# A nanobody against a HicB-like antitoxin domain

The target was a HicB-like antitoxin domain-containing protein from the Parcubacteria group: MNTLAFQLSVSFIKENDQFVAFSPALDLSTAGKTLEEAKKHFTEAAQLFFEELKESGNTEEVLSGLGWAKKNDSFIPPMIVSQQIESIRIPAF

The starting binder was a nanobody: EVQLVESGGGLVQTGDSLRLSCAASGSILSNNMVAWFRQAPGKQRELVARVGSLGITFYADFAKVRFTISRDTAKQTVYLQMSSLRPEDTAVYYCAVIWGGSYYWGQGTQVTVSS

Computed backbone of the complex, before any changes:
Amino acid sequence: MNTLAFQLSVSFIKENDQFVAFSPALDLSTAGKTLEEAKKHFTEAAQLFFEELKESGNTEEVLSGLGWAKKNDSFIPPMIVSQQIESIRIPAF
Amino acid sequence: EVQLVESGGGLVQTGDSLRLSCAASGSILSNNMVAWFRQAPGKQRELVARVGSLGITFYADFAKVRFTISRDTAKQTVYLQMSSLRPEDTAVYYCAVIWGGSYYWGQGTQVTVSS
């Protein structure tokens, strides 16, 4: 099978002494001790995720359950169309 | 260092239920993708079920009705509840997690289903 490339939105969150990388499109997270390491680990984790799907023959079903769409011979990830800061009023604690 | 330990396997009869557990060191089961695989003798290892960081699950066709994966973050444990067991479910069951840039696997727990 030829290789495919996807553009995915990834959020990086500092959590204690590590950086967590998360992709809602894959429902997948990993971590690293630095931002650069978390980026590298995420790329590797995503590759492992897709390799397992190919080997098990479950790619279309798993991606469909994650909200991906199939177009011709390609899969289209869910897009983040906006990120906004919202003001929320709550009762005082 | 990541360590995973499966438990809960055993010898049961057709129609029985079992609950497998996968316990992890540290807090890696809070938000990591975790999967259960199984391997019968002479066969390829196959995915049984998976749960992601937001709790979205996937089940192989043979598992969709009979098995349930769940996560208890307070106990750092992932479960596989198996119902209506059949002899073809006989296998070593492994839990696996992607942590950092690598897969980590437990040692496996044997499930044997007699007719």
């Amino acid at each position: 099978m030829n290789t495919l490339a996807f553009q995915l939105s990834v959020s990086f969150i500092k959590e204690n002494d590590q950086f967590v990388a998360f992709s809602p499109a894959l429902d997948l997270s990993t971590a690293g001790k630095t931002l650069e390491e978390a980026k590298k680990h995420f790329t590797e984790a995503a590759q492992l995720f897709f390799e397992e799907l190919k080997e098990s023959g479950n790619t279309e079903e798993v991606l469909s359950g994650l909200g991906w769409a199939k177009k011709n011979d390609s899969f289209i990830p869910p897009m983040i169309v906006s990120q906004q800061i919202e003001s929320i009023r709550i009762p005082a604690f | 260092e990541v360590q995973l330990v499966e438990s809960g396997g055993g010898l049961v009869q057709t129609g029985d239920s079992l609950r497998l557990s996968c316990a992890a060191s540290g807090s890696i089961l809070s938000n990591n993708m975790v999967a259960w695989f199984r391997q019968a003798p002479g066969k390829q290892r196959e995915l049984v079920a998976r749960v992601g960081s937001l709790g979205i699950t996937f089940y192989a066709d043979f598992a969709k009705v009979r098995f349930t994966i769940s996560r208890d973050t307070a106990k750092q444990t992932v479960y596989l509840q198996m119902s209506s067991l059949r002899p073809e479910d006989t296998a070593v069951y492994y839990c696996a997690v992607i942590w950092g840039g690598s897969y980590y696997w437990g040692q496996g727990t044997q499930v044997t289903v007699s007719s």

The site combined target strands, including F22 and D27 through A31, with a helical surface running from H41 to L66. All three binder CDRs and part of the framework touched it. Numbering is sequential along each chain, with no antibody scheme applied.

Nothing here was made or assayed, so structures and binding effects alike are predictions. Each step mutated the parent, meaning the best binder so far.

## CDR3 and the target helices

The first step was G52Q+G100P. Binder G52 grazed target D27, and G100 made a backbone hydrogen bond to target T30. Predicted binding worsened. The glutamine reached target L26, D27 and F49, and the proline kept the T30 bond while packing on H41. However, binder R50 left target F49, and S53 lost its packing on target F22 and a bond to D27. The larger residues may have shifted CDR2.

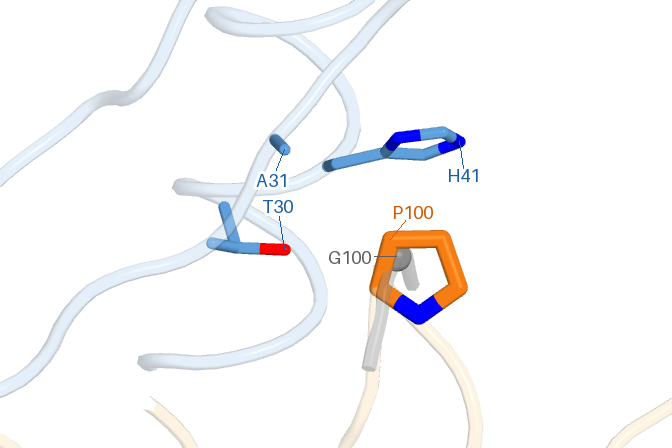
G100P is shown with target T30, A31 and H41, with the old side chain gray, the new one orange and target residues blue. Each close-up shows one of several predicted models, with close polar atoms joined by dashes; the discussion ignores those that don't recur across predictions.

In N31G+I98Y, binder N31 had a backbone bond to target S29, and I98 lay against target A45. Of parent and variant, the parent was predicted to bind far better. The variant could not be placed reliably. Tyrosine may have been too bulky beside the helix, or glycine may have loosened CDR1.

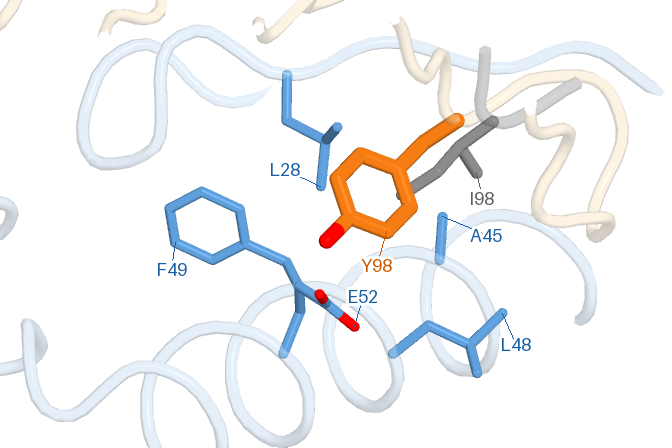
I98Y is shown with target L28, A45, L48, F49 and E52.

## CDR2 and its flanks

F58I+G100D replaced a ring resting on target N58, E61 and V62, along with the glycine bonded to target T30. Predicted affinity came out behind the parent's. The isoleucine sat against target V62, G65 and L66, and the aspartate met H41 without the T30 bond. Binder K64 also lost its salt bridge to target E61. Either loss could have contributed.

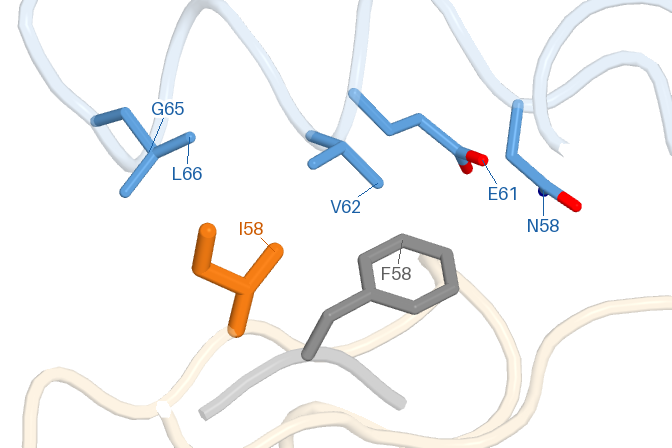
F58I is shown with target N58, E61, V62, G65 and L66.

R50Y+F58L changed the same ring and the arginine that leaned on target F49. Under these mutations, modelled binding was far worse. No dependable pose emerged to explain it, though removing a positive charge might be costly against so acidic a site.

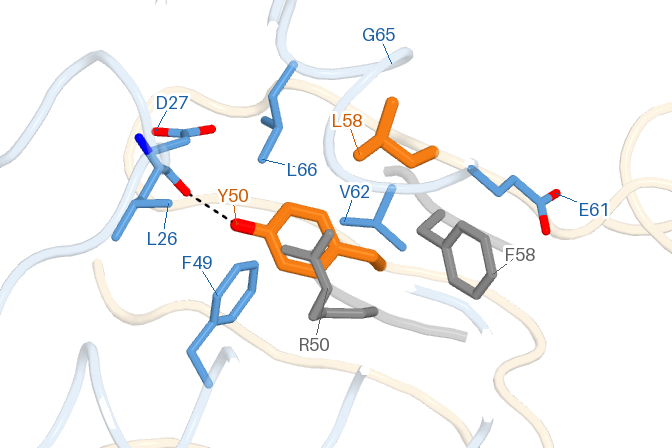
F58L+R50Y is shown with target L26, D27, F49, E61, V62, G65 and L66.

Next came I56V+Y103I. Binder I56 packed on target D27 and L66, with a backbone bond to D27, while Y103 covered target L48. Predicted binding weakened, and the pose was uncertain. Both side chains had shrunk, possibly leaving hydrophobic surface uncovered.

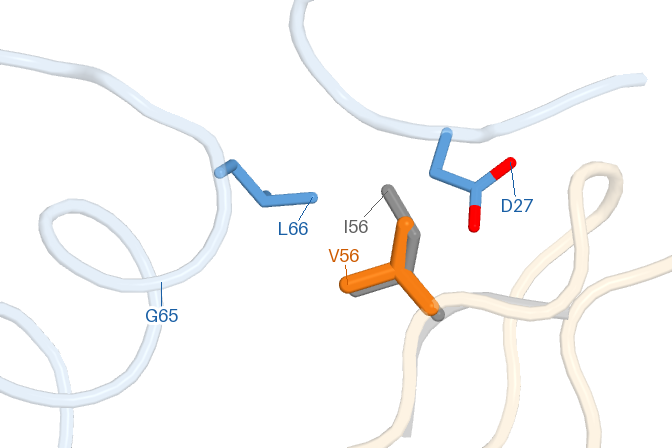
I56V is shown with target D27, G65 and L66.

G55P+F58V altered a glycine that brushed target D27 and, again, the ring over target N58, E61 and V62. Neither parent nor variant was the clearly better predicted binder, so the parent stayed. The proline still only brushed D27, and the valine packed on target V62, G65 and L66. Binder L47 and D61 gained backbone bonds to target N58 and E61, perhaps offsetting the loss of the K64 salt bridge and one S53 bond. A ring at 58 was apparently not indispensable.

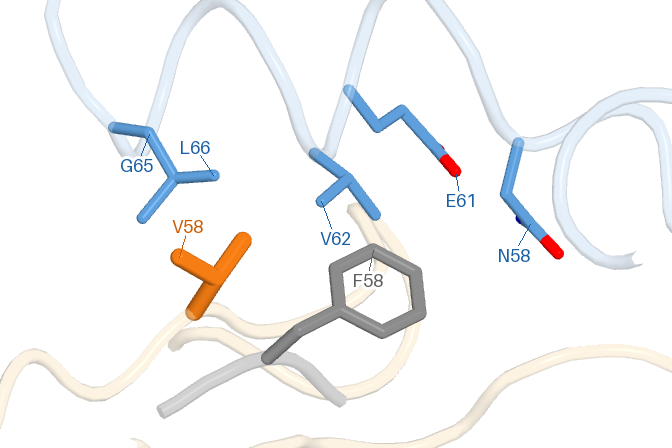
F58V is shown with target N58, E61, V62, G65 and L66.

S53T+F58N+W99R involved the same ring, a tryptophan skimming target T30, and a serine that packed on target F22 and hydrogen-bonded to D27 and S29. Computed affinity fell far behind the parent's, with no trustworthy pose. Threonine's extra methyl may have crowded the serine's network, but the three mutations cannot be separated.

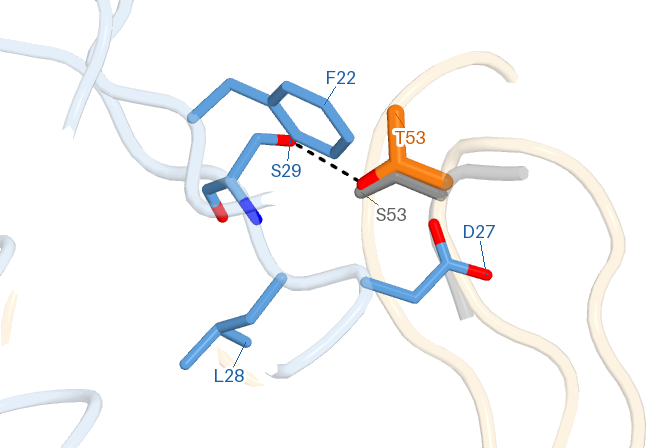
S53T is shown with target F22, D27, L28 and S29.

G55V+F58P returned to the glycine beside target D27 and the ring against target N58, E61 and V62. Binding was predicted to be much worse, and the complex was poorly defined. Proline lacks a backbone NH and could have disrupted the binder strand at 58.

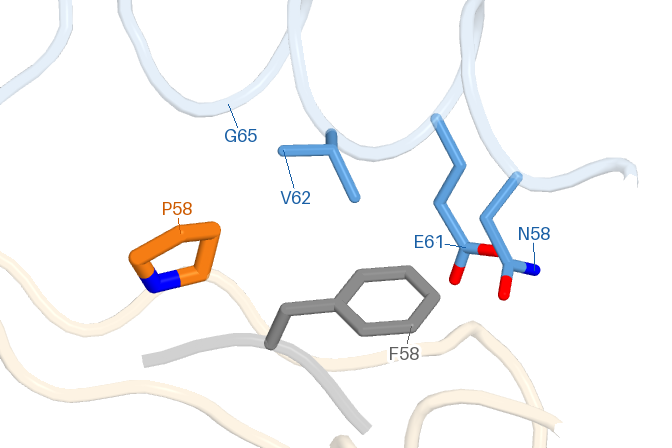
F58P is shown with target N58, E61, V62 and G65.

## CDR1 and CDR2 along the target strand

In M33F+I56F, the methionine had only lightly touched target L28, while the isoleucine met target D27 and L66. Predicted binding improved, and this variant became the parent. Binder F33 packed on target L28 and F49, F56 preserved the isoleucine's contacts, and G55 gained a backbone bond to D27. The ring at 33 plausibly filled a hydrophobic gap between strand and helix, although F56 may share the credit.

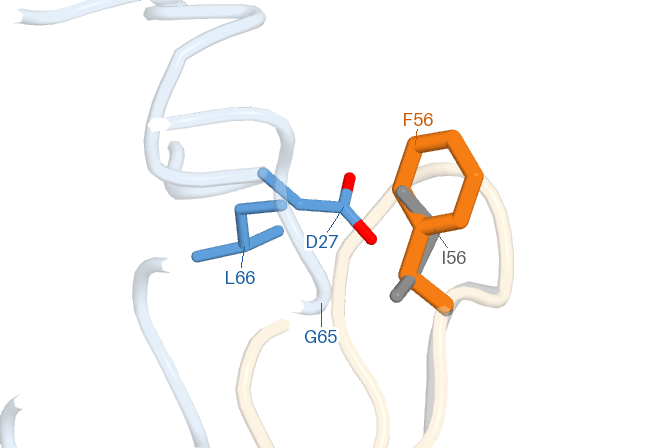
I56F is shown with target D27, G65 and L66.

N31F+F56Y+G101L changed an asparagine now barely reaching target S29, the new ring on target D27 and L66, and a glycine near target H41, E44 and L48. The parent was by far the stronger predicted binder. The variant had no reliable pose, so crowding by the three larger residues is only a guess.

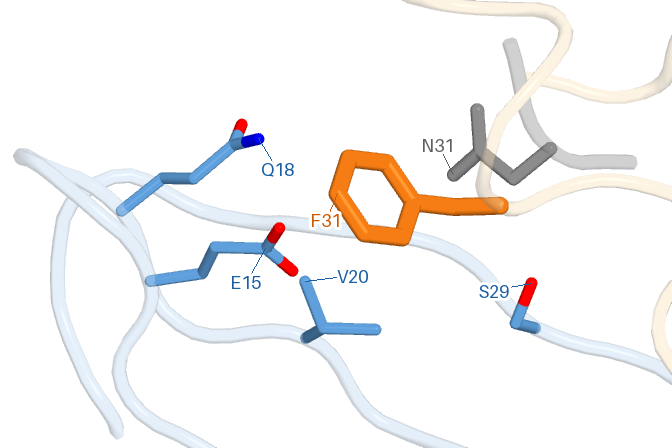
N31F is shown with target E15, Q18, V20 and S29.

F56V+G101Y again replaced the ring on target D27 and L66 and the glycine beside the H41 helix. Modelled affinity came out far behind, without a settled pose. Valine at 56 and a bulky residue at 101 had each now appeared in two losing variants, making both suspect.

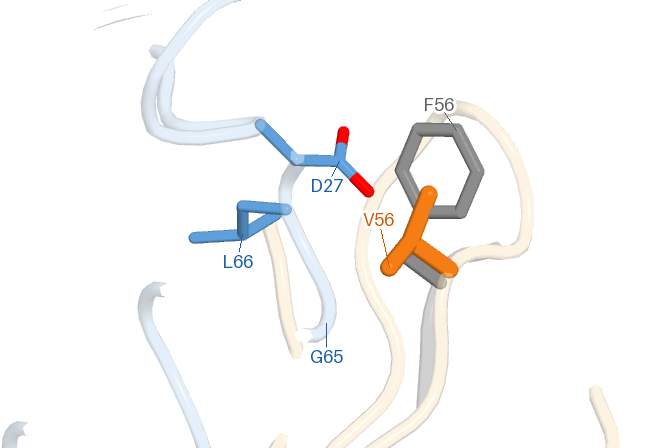
F56V is shown with target D27, G65 and L66.

For N31T+L54H, the asparagine lay loosely by target S29, and the leucine packed on target F22 and D27, with a backbone bond to D27. Predicted binding was better, and both mutations were carried forward. Binder T31 made a backbone bond to S29, H54 kept the F22 packing and D27 bond, and R50 now touched target L53. Histidine may suit a spot bordered by both a ring and a carboxylate.

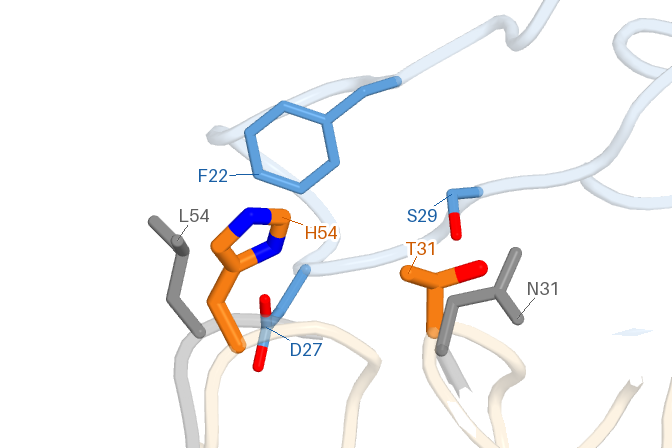
L54H+N31T is shown with target F22, D27 and S29.

## The helix-facing positions

F58L+G100D revisited the ring on target N58, E61 and V62 and the glycine bonded to target T30. Predicted binding deteriorated sharply, leaving no credible pose to inspect. Each mutation had already appeared in a losing pair, and aspartate near target E44 might add repulsion.

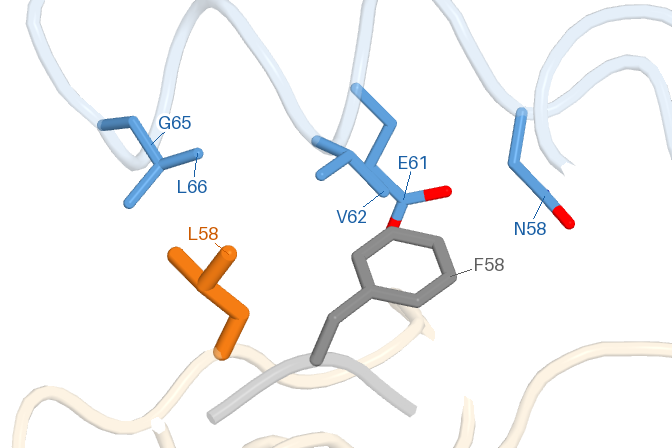
F58L is shown with target N58, E61, V62, G65 and L66.

T31N+S102G+Y103R restored the asparagine in place of the threonine bonded to target S29, and changed two residues by target L48: a serine that grazed it and a tyrosine that packed on it. The variant was the better predicted binder and became the parent. Binder N31 and G102 made only slight contact, but R103 hydrogen-bonded to the L48 backbone and lay against target E52. Binder L29 also gained packing on target V20. Arginine near an acidic residue is a plausible, though untested, source of the gain. Since 31 had reverted, the threonine was evidently dispensable.

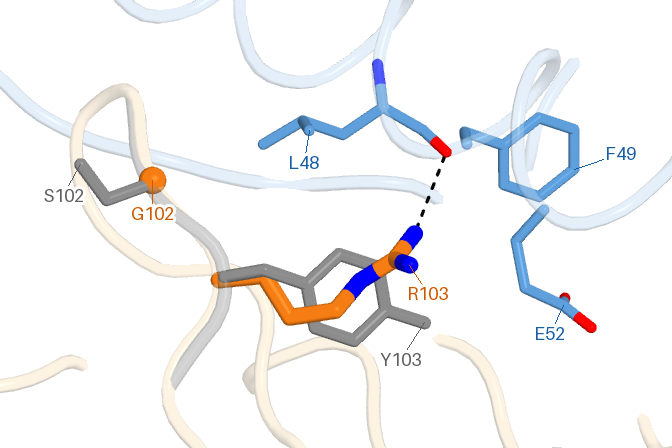
Y103R+S102G is shown with target L48, F49 and E52.

## The strand face around target S29

L29S+S53M replaced a leucine packed on target V20, S29 and T30, and the serine bonded to target D27 and S29. Predicted affinity came out far below the parent's. The new serine held no steady contact. The methionine kept the backbone bonds to D27 but lost the hydrogen bonds to S29. Losing a hydrophobic contact and a well-placed hydroxyl together probably explains the drop.

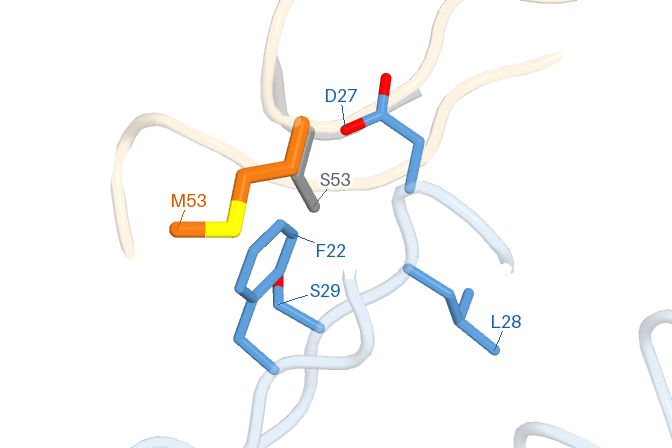
S53M is shown with target F22, D27, L28 and S29.

L29H+G100T changed that same leucine on target V20, S29 and T30, plus the glycine bonded to T30. Computed binding was far worse. The histidine merely grazed target Q18, the threonine met H41 without the T30 bond, and binder S53 lost a bond to target S29. Like serine, histidine seemed a poor substitute for leucine on this patch.

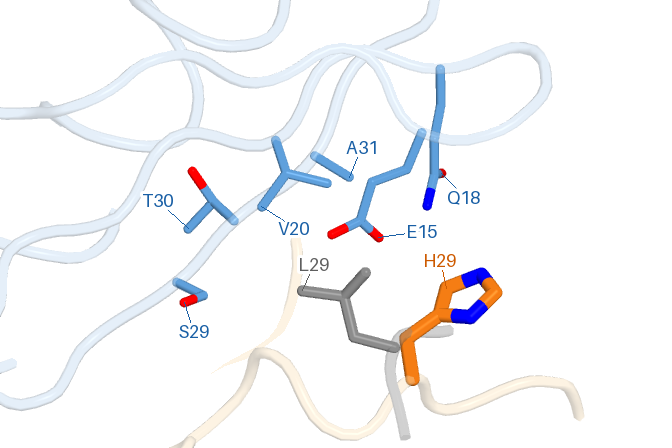
L29H is shown with target E15, Q18, V20, S29, T30 and A31.

## What the target wants

The best design carried M33F+L54H+I56F+S102G+Y103R and was predicted to bind far better than the start, with a confidently modelled interface: EVQLVESGGGLVQTGDSLRLSCAASGSILSNNFVAWFRQAPGKQRELVARVGSHGFTFYADFAKVRFTISRDTAKQTVYLQMSSLRPEDTAVYYCAVIWGGGRYWGQGTQVTVSS

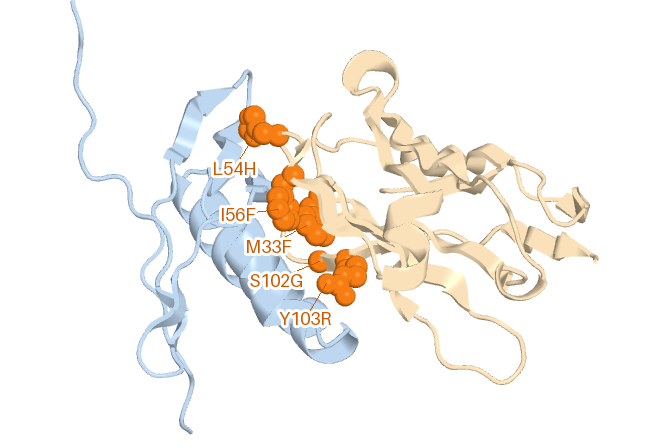
The final complex is shown with the target pale blue, the binder pale orange and side chains differing from the start as orange spheres.

The predictions favor a CDR2 whose backbone, from 53 to 56, bonds to target D27, with serine at 53 also engaging target S29 and histidine at 54 against target F22. Around this polar anchor they favor hydrophobic packing: binder L29 on target V20, F33 and I98 on target L28 and F49, F56 on target V62 and L66, and F58 on target V62. Valine at 58 was tolerated in one pairing.

Positive side chains appear to suit the acidic helices. In the final model, binder R50 formed a salt bridge with target E52, R103 lay against that same glutamate, and K64 paired with target E61.

The predictions argue against replacing the glycines at 100 and 101, enlarging S53, putting polar residues at 29, or using valine at 56 or leucine at 58. Every mutation came with at least one other, so these preferences are inferences from combinations.